Side-chain replacements in a minibinder against a YvlB N-terminal domain-containing protein

The target was the YvlB N-terminal domain-containing protein from a Bacillota bacterium.

Target sequence: MALSRETMQILEMLSEGKISVEESAKLLEAIQAVEQNRPQKAKTVLVKITEQGKEITNLKIPVKFANLFWRFIPKELQAQIDIELILAQIEAGAVGQLIEIEQKDSDRRIDISLE

Starting binder sequence: NKISIEFSREEIQFLLEFLDAMKRYWELVKEIENSDLSPEEKKKLLKELLKEMEEDLKKLNKWEKKRRA

The predicted pose of the binder on its target:
């Protein structure tokens, strides 16, 4: 489990002697409860298409709507994109850039990210 | 963890057509949801729209297979 910014701040305060071990435990429990109740799952897929460094198109759609489309991509392309890894990152609540697809011998690019 | 991939011109063309279809259907979904239709009418229209979407995407996928055959 990666440490949150809040958790790192509490541990830093403990190491500096600003709070006791008992206080640290209570704060960590409270932060853990908030993190457990706060959804971290990405909700929107962002697709950006650029050509020669210029954005031609962007698309923002809900992840649940985009999920209806993945099965219609040819299996050969699904394997190249590693769709199973992408779906696992979405389920894990990942955000940020996922895929960069470049056209061979061209400046055309498709960037897919989650926000 | 970002995945970086190179596609051929034909693979990019398919992906662009695929993304264009996704955009068009999402806009139609938004139009239905923003309409003043009843919830039951919206559900019916969305269901029919999704069926049409599936058929269009199946046709697009068959086009790609013909090019590779």
């Amino acid at each position: 489990m990666a440490l949150s910014r809040e958790t790192m701040q509490i541990l830093e305060m403990l190491s500096e002697g600003k709070i006791s071990v008992e206080e640290s435990a209570k704060l960590l429990e409270a932060i853990q409860a908030v993190e457990q109740n706060r959804p971290q799952k990405a909700k929107t897929v962002l697709v950006k298409i650029t050509e020669q460094g210029k954005e031609i198109t962007n698309l923002k759609i809900p992840v649940k709507f985009a999920n209806l489309f993945w099965r219609f991509i040819p299996k050969e392309l699904q394997a190249q994109i590693d769709i199973e890894l992408i779906l696992a990152q979405i389920e894990a609540g990942a955000v940020g850039q996922l895929i960069e697809i470049e056209q061979k011998d061209s400046d055309r690019r498709i960037d897919i990210s989650l926000e | 963890n970002k995945i970086s991939i190179e596609f051929s011109r034909e693979e990019i063309q398919f992906l662009l057509e695929f993304l264009d279809a996704m955009k068009r259907y999402w806009e139609l979904v938004k139009e239905i949801e923003n309409s003043d239709l009843s919830p039951e009418e919206k559900k019916k229209l969305l269901k029919e729209l999704l069926k049409e979407m599936e058929e269009d995407l199946k046709k697009l996928n068959k086009w790609e297979k013909k090019r590779r055959a």

All structures and binding outcomes below were computed, and none was measured experimentally.

(1) Applied to the starting binder, the initial baseline, V29I+N61T was predicted to be binding-neutral. In the binder's first helix, Ile29 met target Phe65 as valine had. In its second helix, Thr61 rested against target Phe72 and Pro74, which asparagine had only grazed, while binder Met53 lost target Leu68. These small changes may have cancelled, and the baseline was retained.

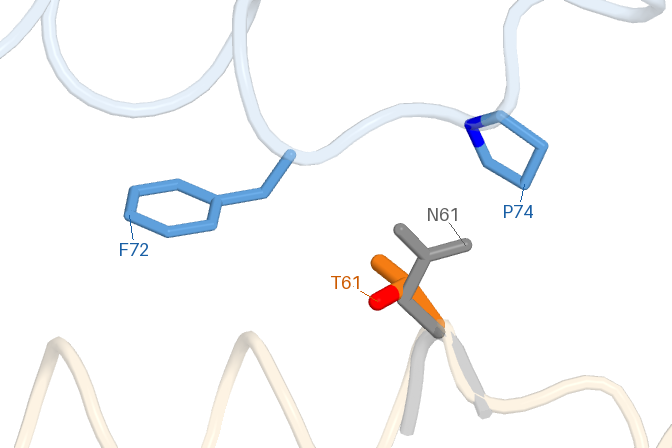
N61T beside target Phe72 and Pro74, with the old binder overlaid on the new pose, the old side chain gray, the new one orange and target residues blue. Each close-up shows one of several predicted models, with close polar atoms joined by dashes; the description keeps to bonds found in a majority of the models.

(2) Grafting F7L+M53A onto the baseline left its predicted grip unchanged. On the binder's strand, Leu7 lost target Ile81 but kept Leu77, Gln80, Ile101 and the backbone hydrogen bonds to Glu102 and Lys104. Ala53 retained target Phe69 but no longer reached Phe65 or Leu68. The pose shifted, and new contacts from binder Ile5 to target Ile99 and binder Leu15 to target Leu77 possibly compensated. Neither replacement was kept.

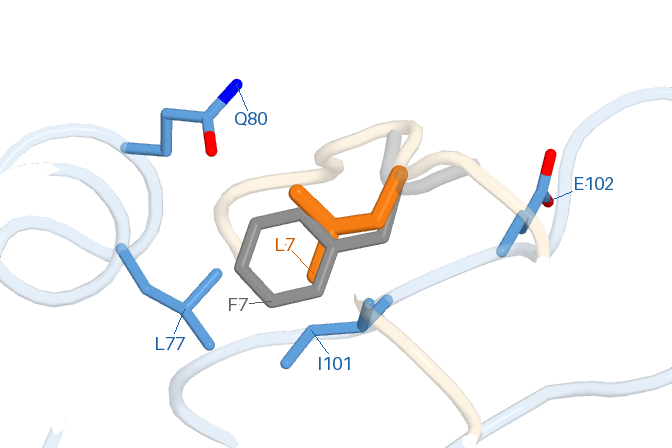
F7L with target Leu77, Gln80, Ile101 and Glu102, the old binder overlaid on the new pose.

(3) Applied to this binder, I12F was predicted to be beneficial for binding. Ile12, in the first helix, had contacted only target Gln103. Phenylalanine extended across target Ile101, Glu102, Gln103, Arg108, Arg109 and Ile110, although binder Leu16 lost Arg108. The broad ring probably covered a stretch of the target's sheet that isoleucine was too short to reach. This variant became the baseline.

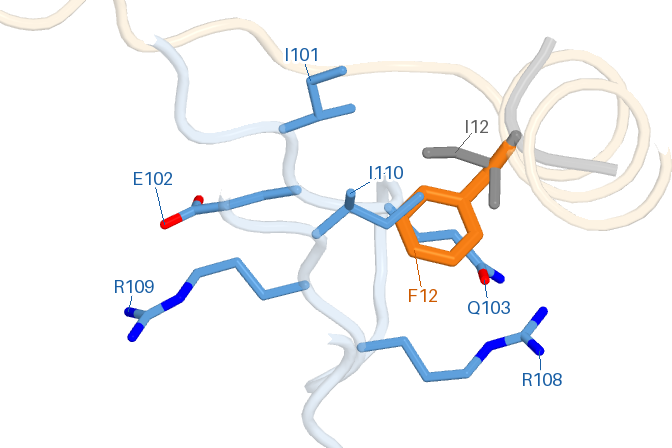
I12F with target Ile101 to Gln103 and Arg108 to Ile110, the old binder overlaid on the new pose.

(4) With L57M+E64F swapped into the second helix, the design emerged as a stronger predicted binder. Met57 met target Phe69 and Phe72, as leucine had. Phe64 kept target Pro74 and added Glu76 and Leu77, plausibly because a ring suited this partly nonpolar, partly acidic patch better than a carboxylate. Binder Phe18 and Met22 also gained target Trp70, and binder Phe14 gained Ile73, while binder Phe18 lost Phe72. Both replacements were carried forward, their separate contributions unresolved.

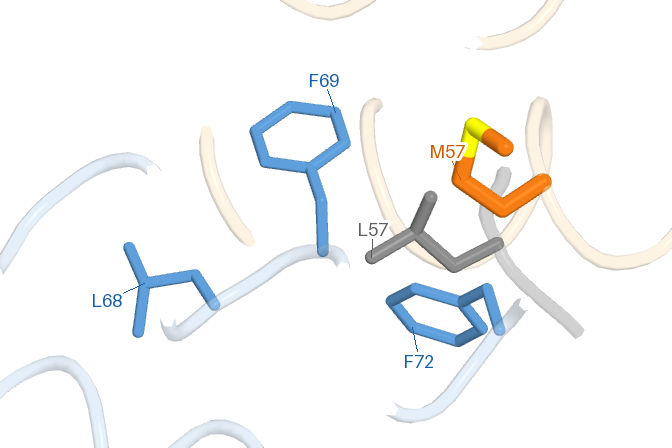
L57M with target Leu68, Phe69 and Phe72.

(5) Predicted binding after V29A was, tentatively, unchanged. Valine had rested against target Phe65, whereas alanine only brushed it. Since isoleucine had also been tolerated here, this first-helix contact appeared to contribute little. The baseline stood.

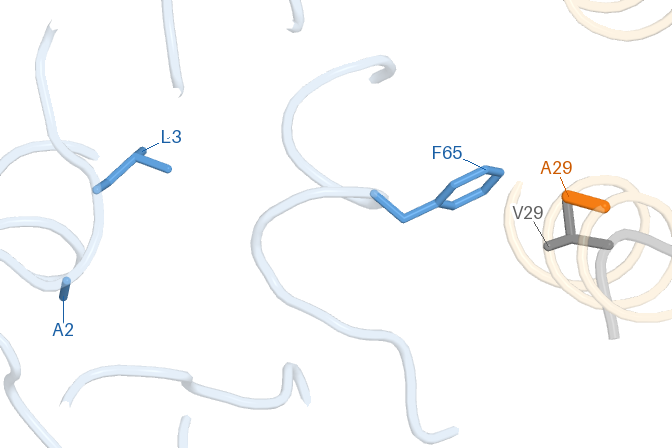
V29A with target Ala2, Leu3 and Phe65.

(6) Applied to the baseline, F14R+L50M+N61D+R68H disfavored binding in the prediction. Binder Phe14 had covered target Ile73, Pro74 and Leu77; arginine kept only Pro74 and formed a salt bridge with Glu76. Asp61 gave up asparagine's hydrogen bond to the backbone of target Phe72 and brought a negative charge near Glu76. Binder Met50 and His68 lacked steady contacts, where their predecessors had made only glancing ones. Lost nonpolar burial and charge repulsion may have outweighed the salt bridge, but no replacement was isolated. The variant was dropped.

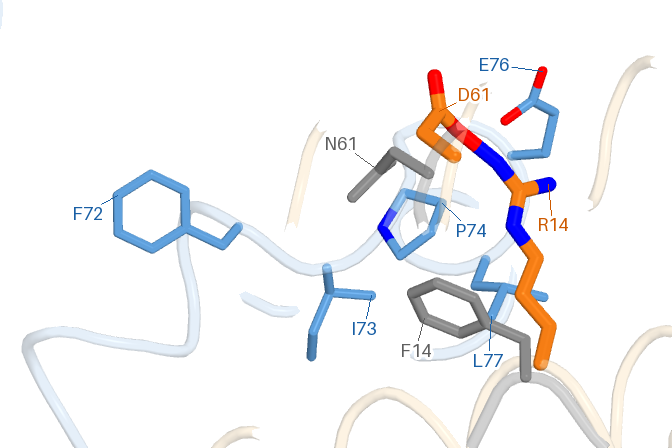
F14R and N61D with target Phe72, Ile73, Pro74, Glu76 and Leu77.

(7) Adding K2E+V29A to the baseline did not alter its modelled grip. Near the binder's N-terminus, Glu2 still touched target Gln97, but lysine's salt bridge with Glu100 gave way to a like-charge approach. Lysine had itself lain near the positive target Arg109, which may have limited its value. Binder Ile3 lost its backbone hydrogen bond to target Leu98, and binder Ala29 contacted target Phe65. Neither replacement was adopted.

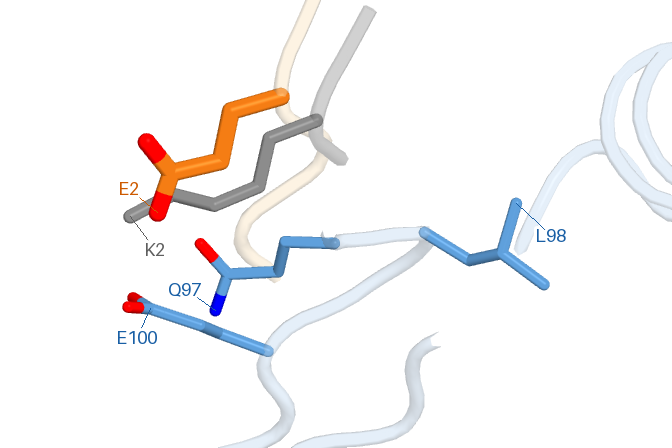
K2E with target Gln97, Leu98 and Glu100.

(8) In this binder, I5V+L16E+K23Y+K65H was predicted to benefit binding. Val5 kept the strand's backbone hydrogen bonds to target Glu100 and Glu102 but lost Ile81 and Ile99. Glu16 traded leucine's contacts with target Ile49 and Ile110 for a salt bridge with Arg108. Tyr23 added target Ile61 to the Leu59 contact that lysine had made. Binder His65, unlike the unengaged lysine before it, lay against target Pro74 and hydrogen-bonded to Glu76. Complementary polar pairs and wider aromatic coverage could each explain the gain, and all four replacements entered the baseline together.

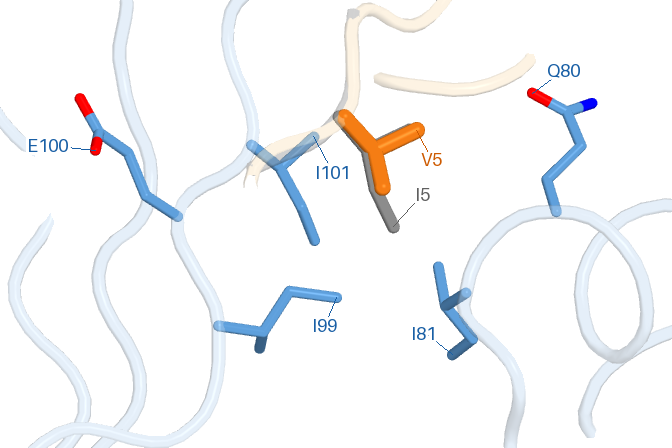
I5V with target Gln80, Ile81, Ile99, Glu100 and Ile101.

(9) With L19I swapped in, the design was expected to bind much like the baseline. Isoleucine in this first-helix position kept target Val47 and Ile110 but lost Ile112. A side chain of the same size and nonpolar character apparently served about as well, and leucine was retained.

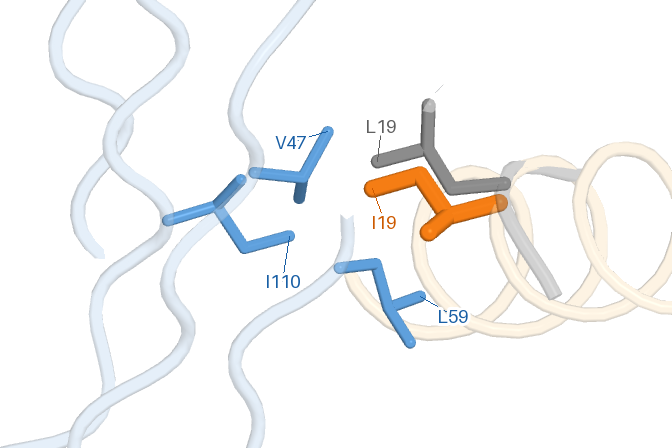
L19I with target Val47, Leu59 and Ile110, the old binder overlaid on the new pose.

(10) Predicted binding after S8P+E54A was reduced. Pro8, in the loop joining the binder's strand and first helix, had only marginal target contact, like serine. Ala54 lost glutamate's contact with target Phe72 and met target Leu14 instead. Binder Glu11 lost its hydrogen bond to target Gln80, and binder Met22 and Tyr25 lost Trp70 and Phe69, respectively. Proline may have constrained the loop unfavorably, or the shorter side chain at 54 may have loosened the second helix's hold. The baseline was kept.

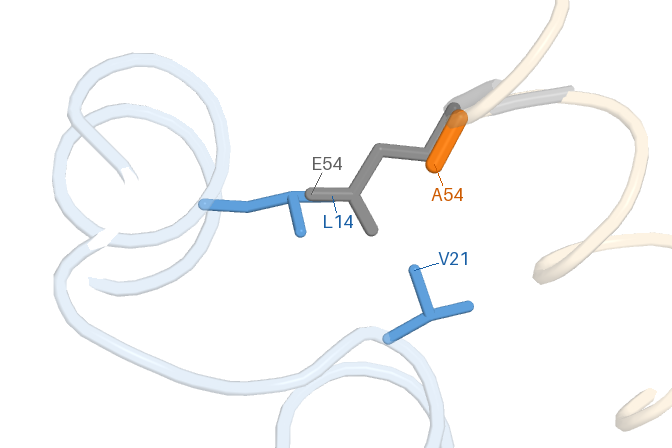
E54A with target Leu14 and Val21, the old binder overlaid on the new pose.

(11) Applied to the baseline, I3P+M22V was computed to be binding-neutral. Pro3, lacking an amide hydrogen, lost the backbone bond to target Leu98, along with contacts to Leu85, Ile86 and Ile99, but remained paired with Glu100. Val22 kept target Ile61, Phe65 and Phe69 while falling short of Ala66 and Trp70. Binder Ser4 gained a hydrogen bond to target Glu102, but the contacts did not readily explain why so many losses were tolerated. The variant was not adopted.

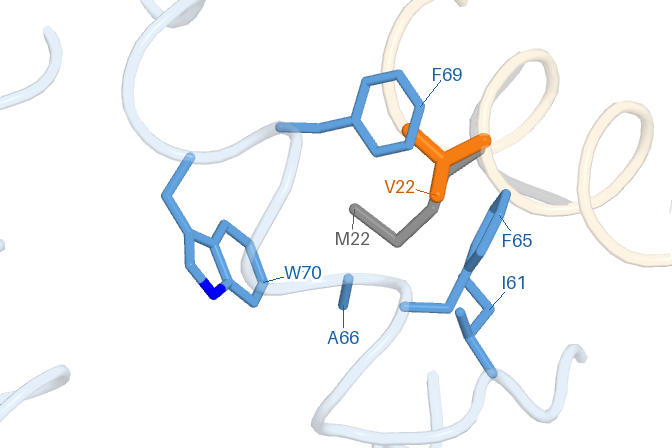
M22V with target Ile61, Phe65, Ala66, Phe69 and Trp70.

(12) Grafting I3L+A21V onto the baseline left its expected grip as it was. Leu3 kept target Ile99 and the backbone pairing with Glu100 but lost Leu85, Ile86 and the bond to Leu98. Binder Val21, like alanine, only skimmed target Phe69. Binder His65 also lost its hydrogen bond to target Glu76, suggesting that this bond was dispensable. The baseline was unchanged.

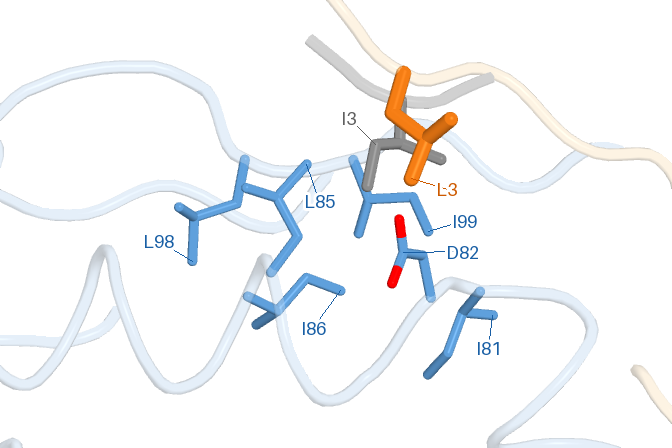
I3L with target Ile81, Asp82, Leu85, Ile86, Leu98 and Ile99.

(13) Applied to the binder's first helix, L15M+L19F was predicted to be beneficial. Met15 kept target Ile101 and exchanged Ile110 for Ile73. Phe19 preserved leucine's contacts with target Val47, Ile110 and Ile112 and also reached Trp70. Together, the flexible methionine and larger ring probably filled the nonpolar groove between the target's sheet and helix more completely, whereas isoleucine at 19 had added no volume. Neither was tested alone, and both joined the baseline.

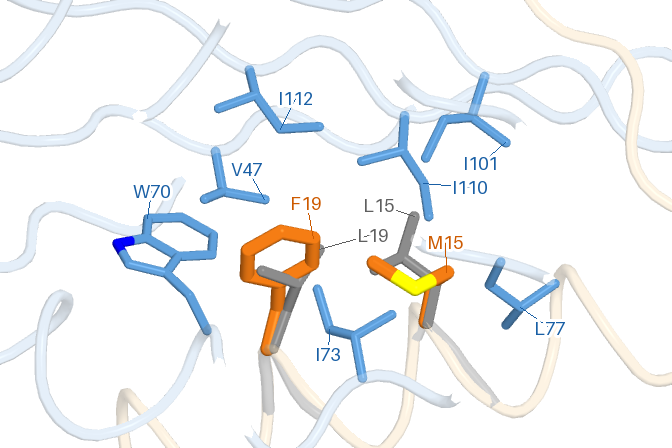
L19F and L15M with target Val47, Trp70, Ile73, Leu77, Ile101, Ile110 and Ile112.

(14) With K2S+E6K introduced, the design was predicted to bind like the baseline. Ser2 touched target Gln97 and Leu98 but could not form lysine's salt bridge with Glu100. On the strand, Lys6 kept target Lys104 and added Glu102, without a salt bridge. As with K2E, the charge pair at binder position 2 appeared expendable. Neither replacement was carried forward.

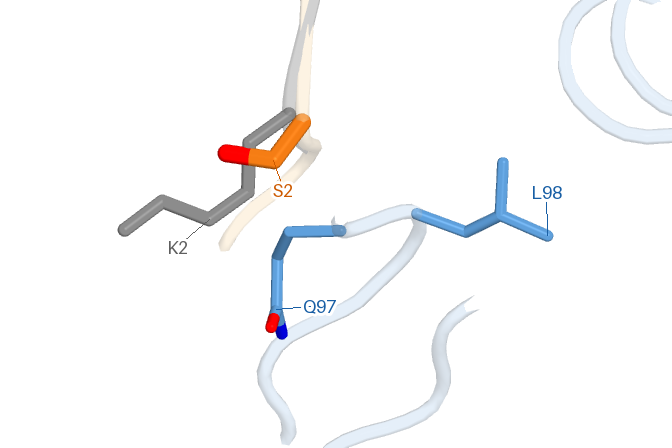
K2S with target Gln97 and Leu98, the old binder overlaid on the new pose.

(15) Modelled binding after I3N+E48K was, tentatively, unchanged. Asn3 lost isoleucine's contacts with target Asp82 and Leu85, kept the backbone pairing with Glu100, and hydrogen-bonded to the Leu98 backbone in place of the former main-chain link. Binder position 48, in the second helix, made no persistent target contact with either charge. The start of the strand thus seemed not to need a nonpolar side chain. The baseline stood.

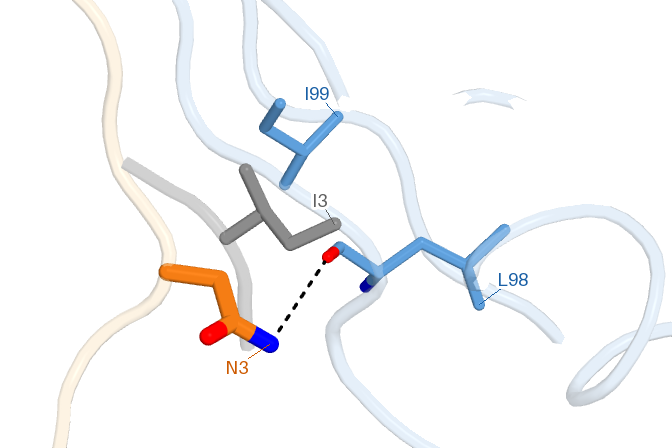
I3N with target Leu98 and Ile99, the old binder overlaid on the new pose.

(16) Applied to the baseline, V5K+M22W+N61G+R68H strongly disfavored predicted binding. Lys5 kept its backbone pairing but left target Ile81 and Ile101 for Gln80. Trp22 added target Val45 and Val47 to methionine's contacts, yet binder Phe18 and Phe19 both lost target Trp70, and binder Tyr23 lost target Ile61. Binder Gly61 lost the hydrogen bond to target Phe72, and His68 was again unengaged. Crowding by tryptophan, a charge at a nonpolar site and glycine's weak helix propensity were all plausible causes. The variant was discarded.

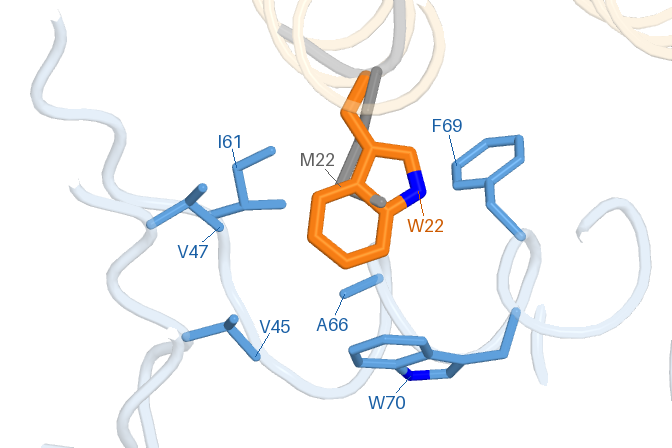
M22W with target Val45, Val47, Ile61, Ala66, Phe69 and Trp70, the old binder overlaid on the new pose.

(17) Grafting I3N+R9K onto the baseline made no appreciable difference to its computed grip. Asn3 again lost target Asp82 and Leu85 and stayed paired with Glu100, this time touching Ile99 with no bond to Leu98. Binder Lys9, like arginine, merely grazed target Gln103. Both positions appeared permissive, and neither replacement was kept.

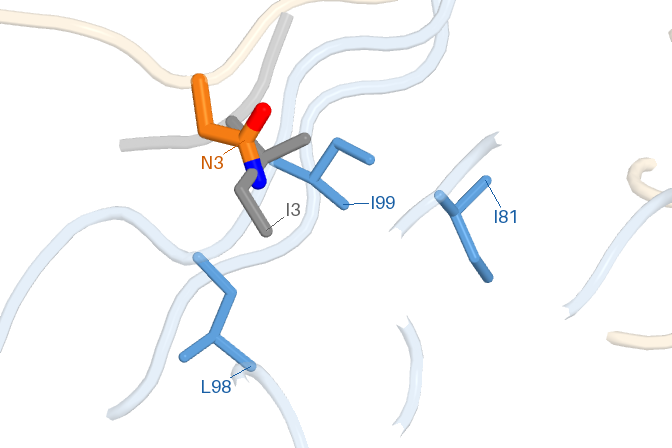
I3N with target Ile81, Leu98 and Ile99, the old binder overlaid on the new pose.

(18) In this binder, S4R+K58E was predicted to be neutral for binding. Arg4 replaced serine's hydrogen bond to target Glu100 with a salt bridge, while binder position 58 had no lasting target contact before or after. One polar interaction was probably worth about as much as the other. The baseline was retained.

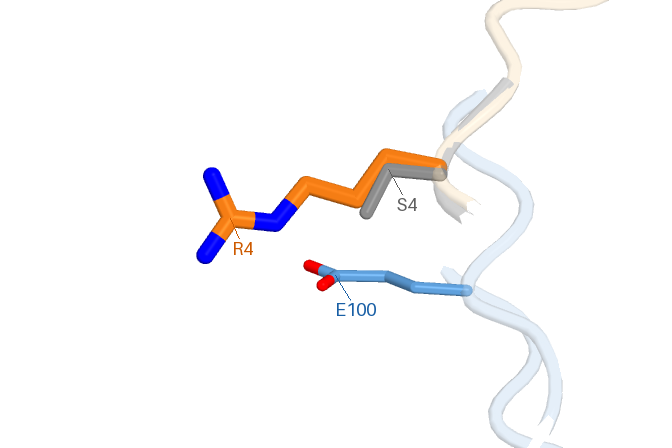
S4R with target Glu100.

(19) With R9M+E11S swapped in, the design was expected to match the baseline in binding. At the start of the first helix, Met9 remained at the fringe of target Gln103, and Ser11 touched target Leu77 as glutamate had. Binder His65 lost target Pro74 and Glu76 at no evident cost. Neither position appeared to need its charge, and the variant was not adopted.

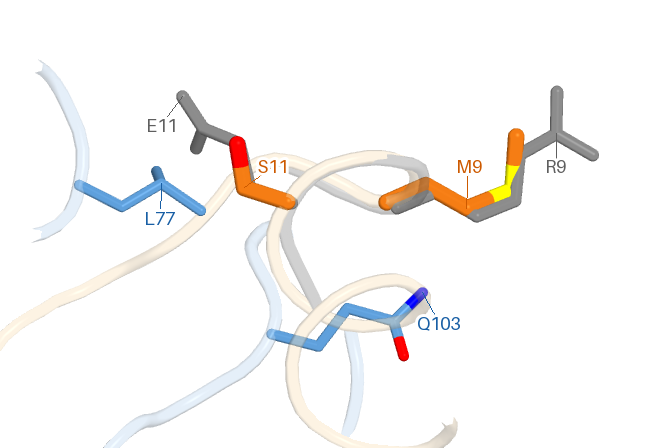
E11S and R9M with target Leu77 and Gln103.

The best design overall was variant 13, which carried I5V+I12F+L15M+L16E+L19F+K23Y+L57M+E64F+K65H. It was predicted to bind far better than the starting binder, with a confidently modelled interface.

Final binder sequence: NKISVEFSREEFQFMEEFFDAMYRYWELVKEIENSDLSPEEKKKLLKELLKEMEEDMKKLNKWFHKRRA

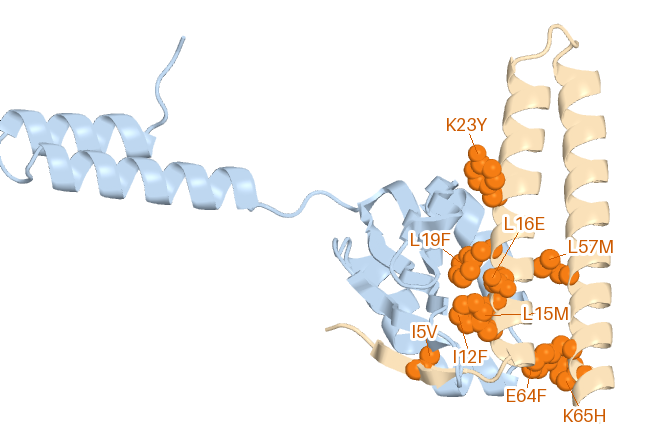
The final complex, with the target pale blue, the binder pale orange and side chains that differ from the start shown as orange spheres.

Overall, the predictions favored a binder strand paired through its backbone with target Glu100, Glu102 and Lys104, beside a helix presenting large nonpolar side chains. The clearest preference, and the only gain traced to a single replacement, was an aromatic ring at binder position 12, over target Ile101 and Ile110. In combination, they also favored binder Met15 and Phe19 in the groove lined by target Val47, Trp70, Ile73 and Ile112, and binder Met57 and Phe64 along the target helix and loop from Phe69 to Leu77. Binder Phe14, Phe18 and Trp26 completed the aromatic face. Binder Glu16 opposite target Arg108, Tyr23 over target Leu59 and Ile61, and His65 near target Glu76 were favored as part of a group. Binder positions 2 to 4, 9, 11 and 29 tolerated varied side chains, and an added salt bridge did not guarantee a gain.

The features to avoid were inferred only from combined replacements: a charge at the nonpolar binder positions 5 and 14, tryptophan at 22 where methionine or valine fitted, aspartate or glycine at 61, and proline at 8 together with alanine at 54. Histidine at binder position 68 appeared only in variants with weaker predicted binding, although its contacts did not explain why.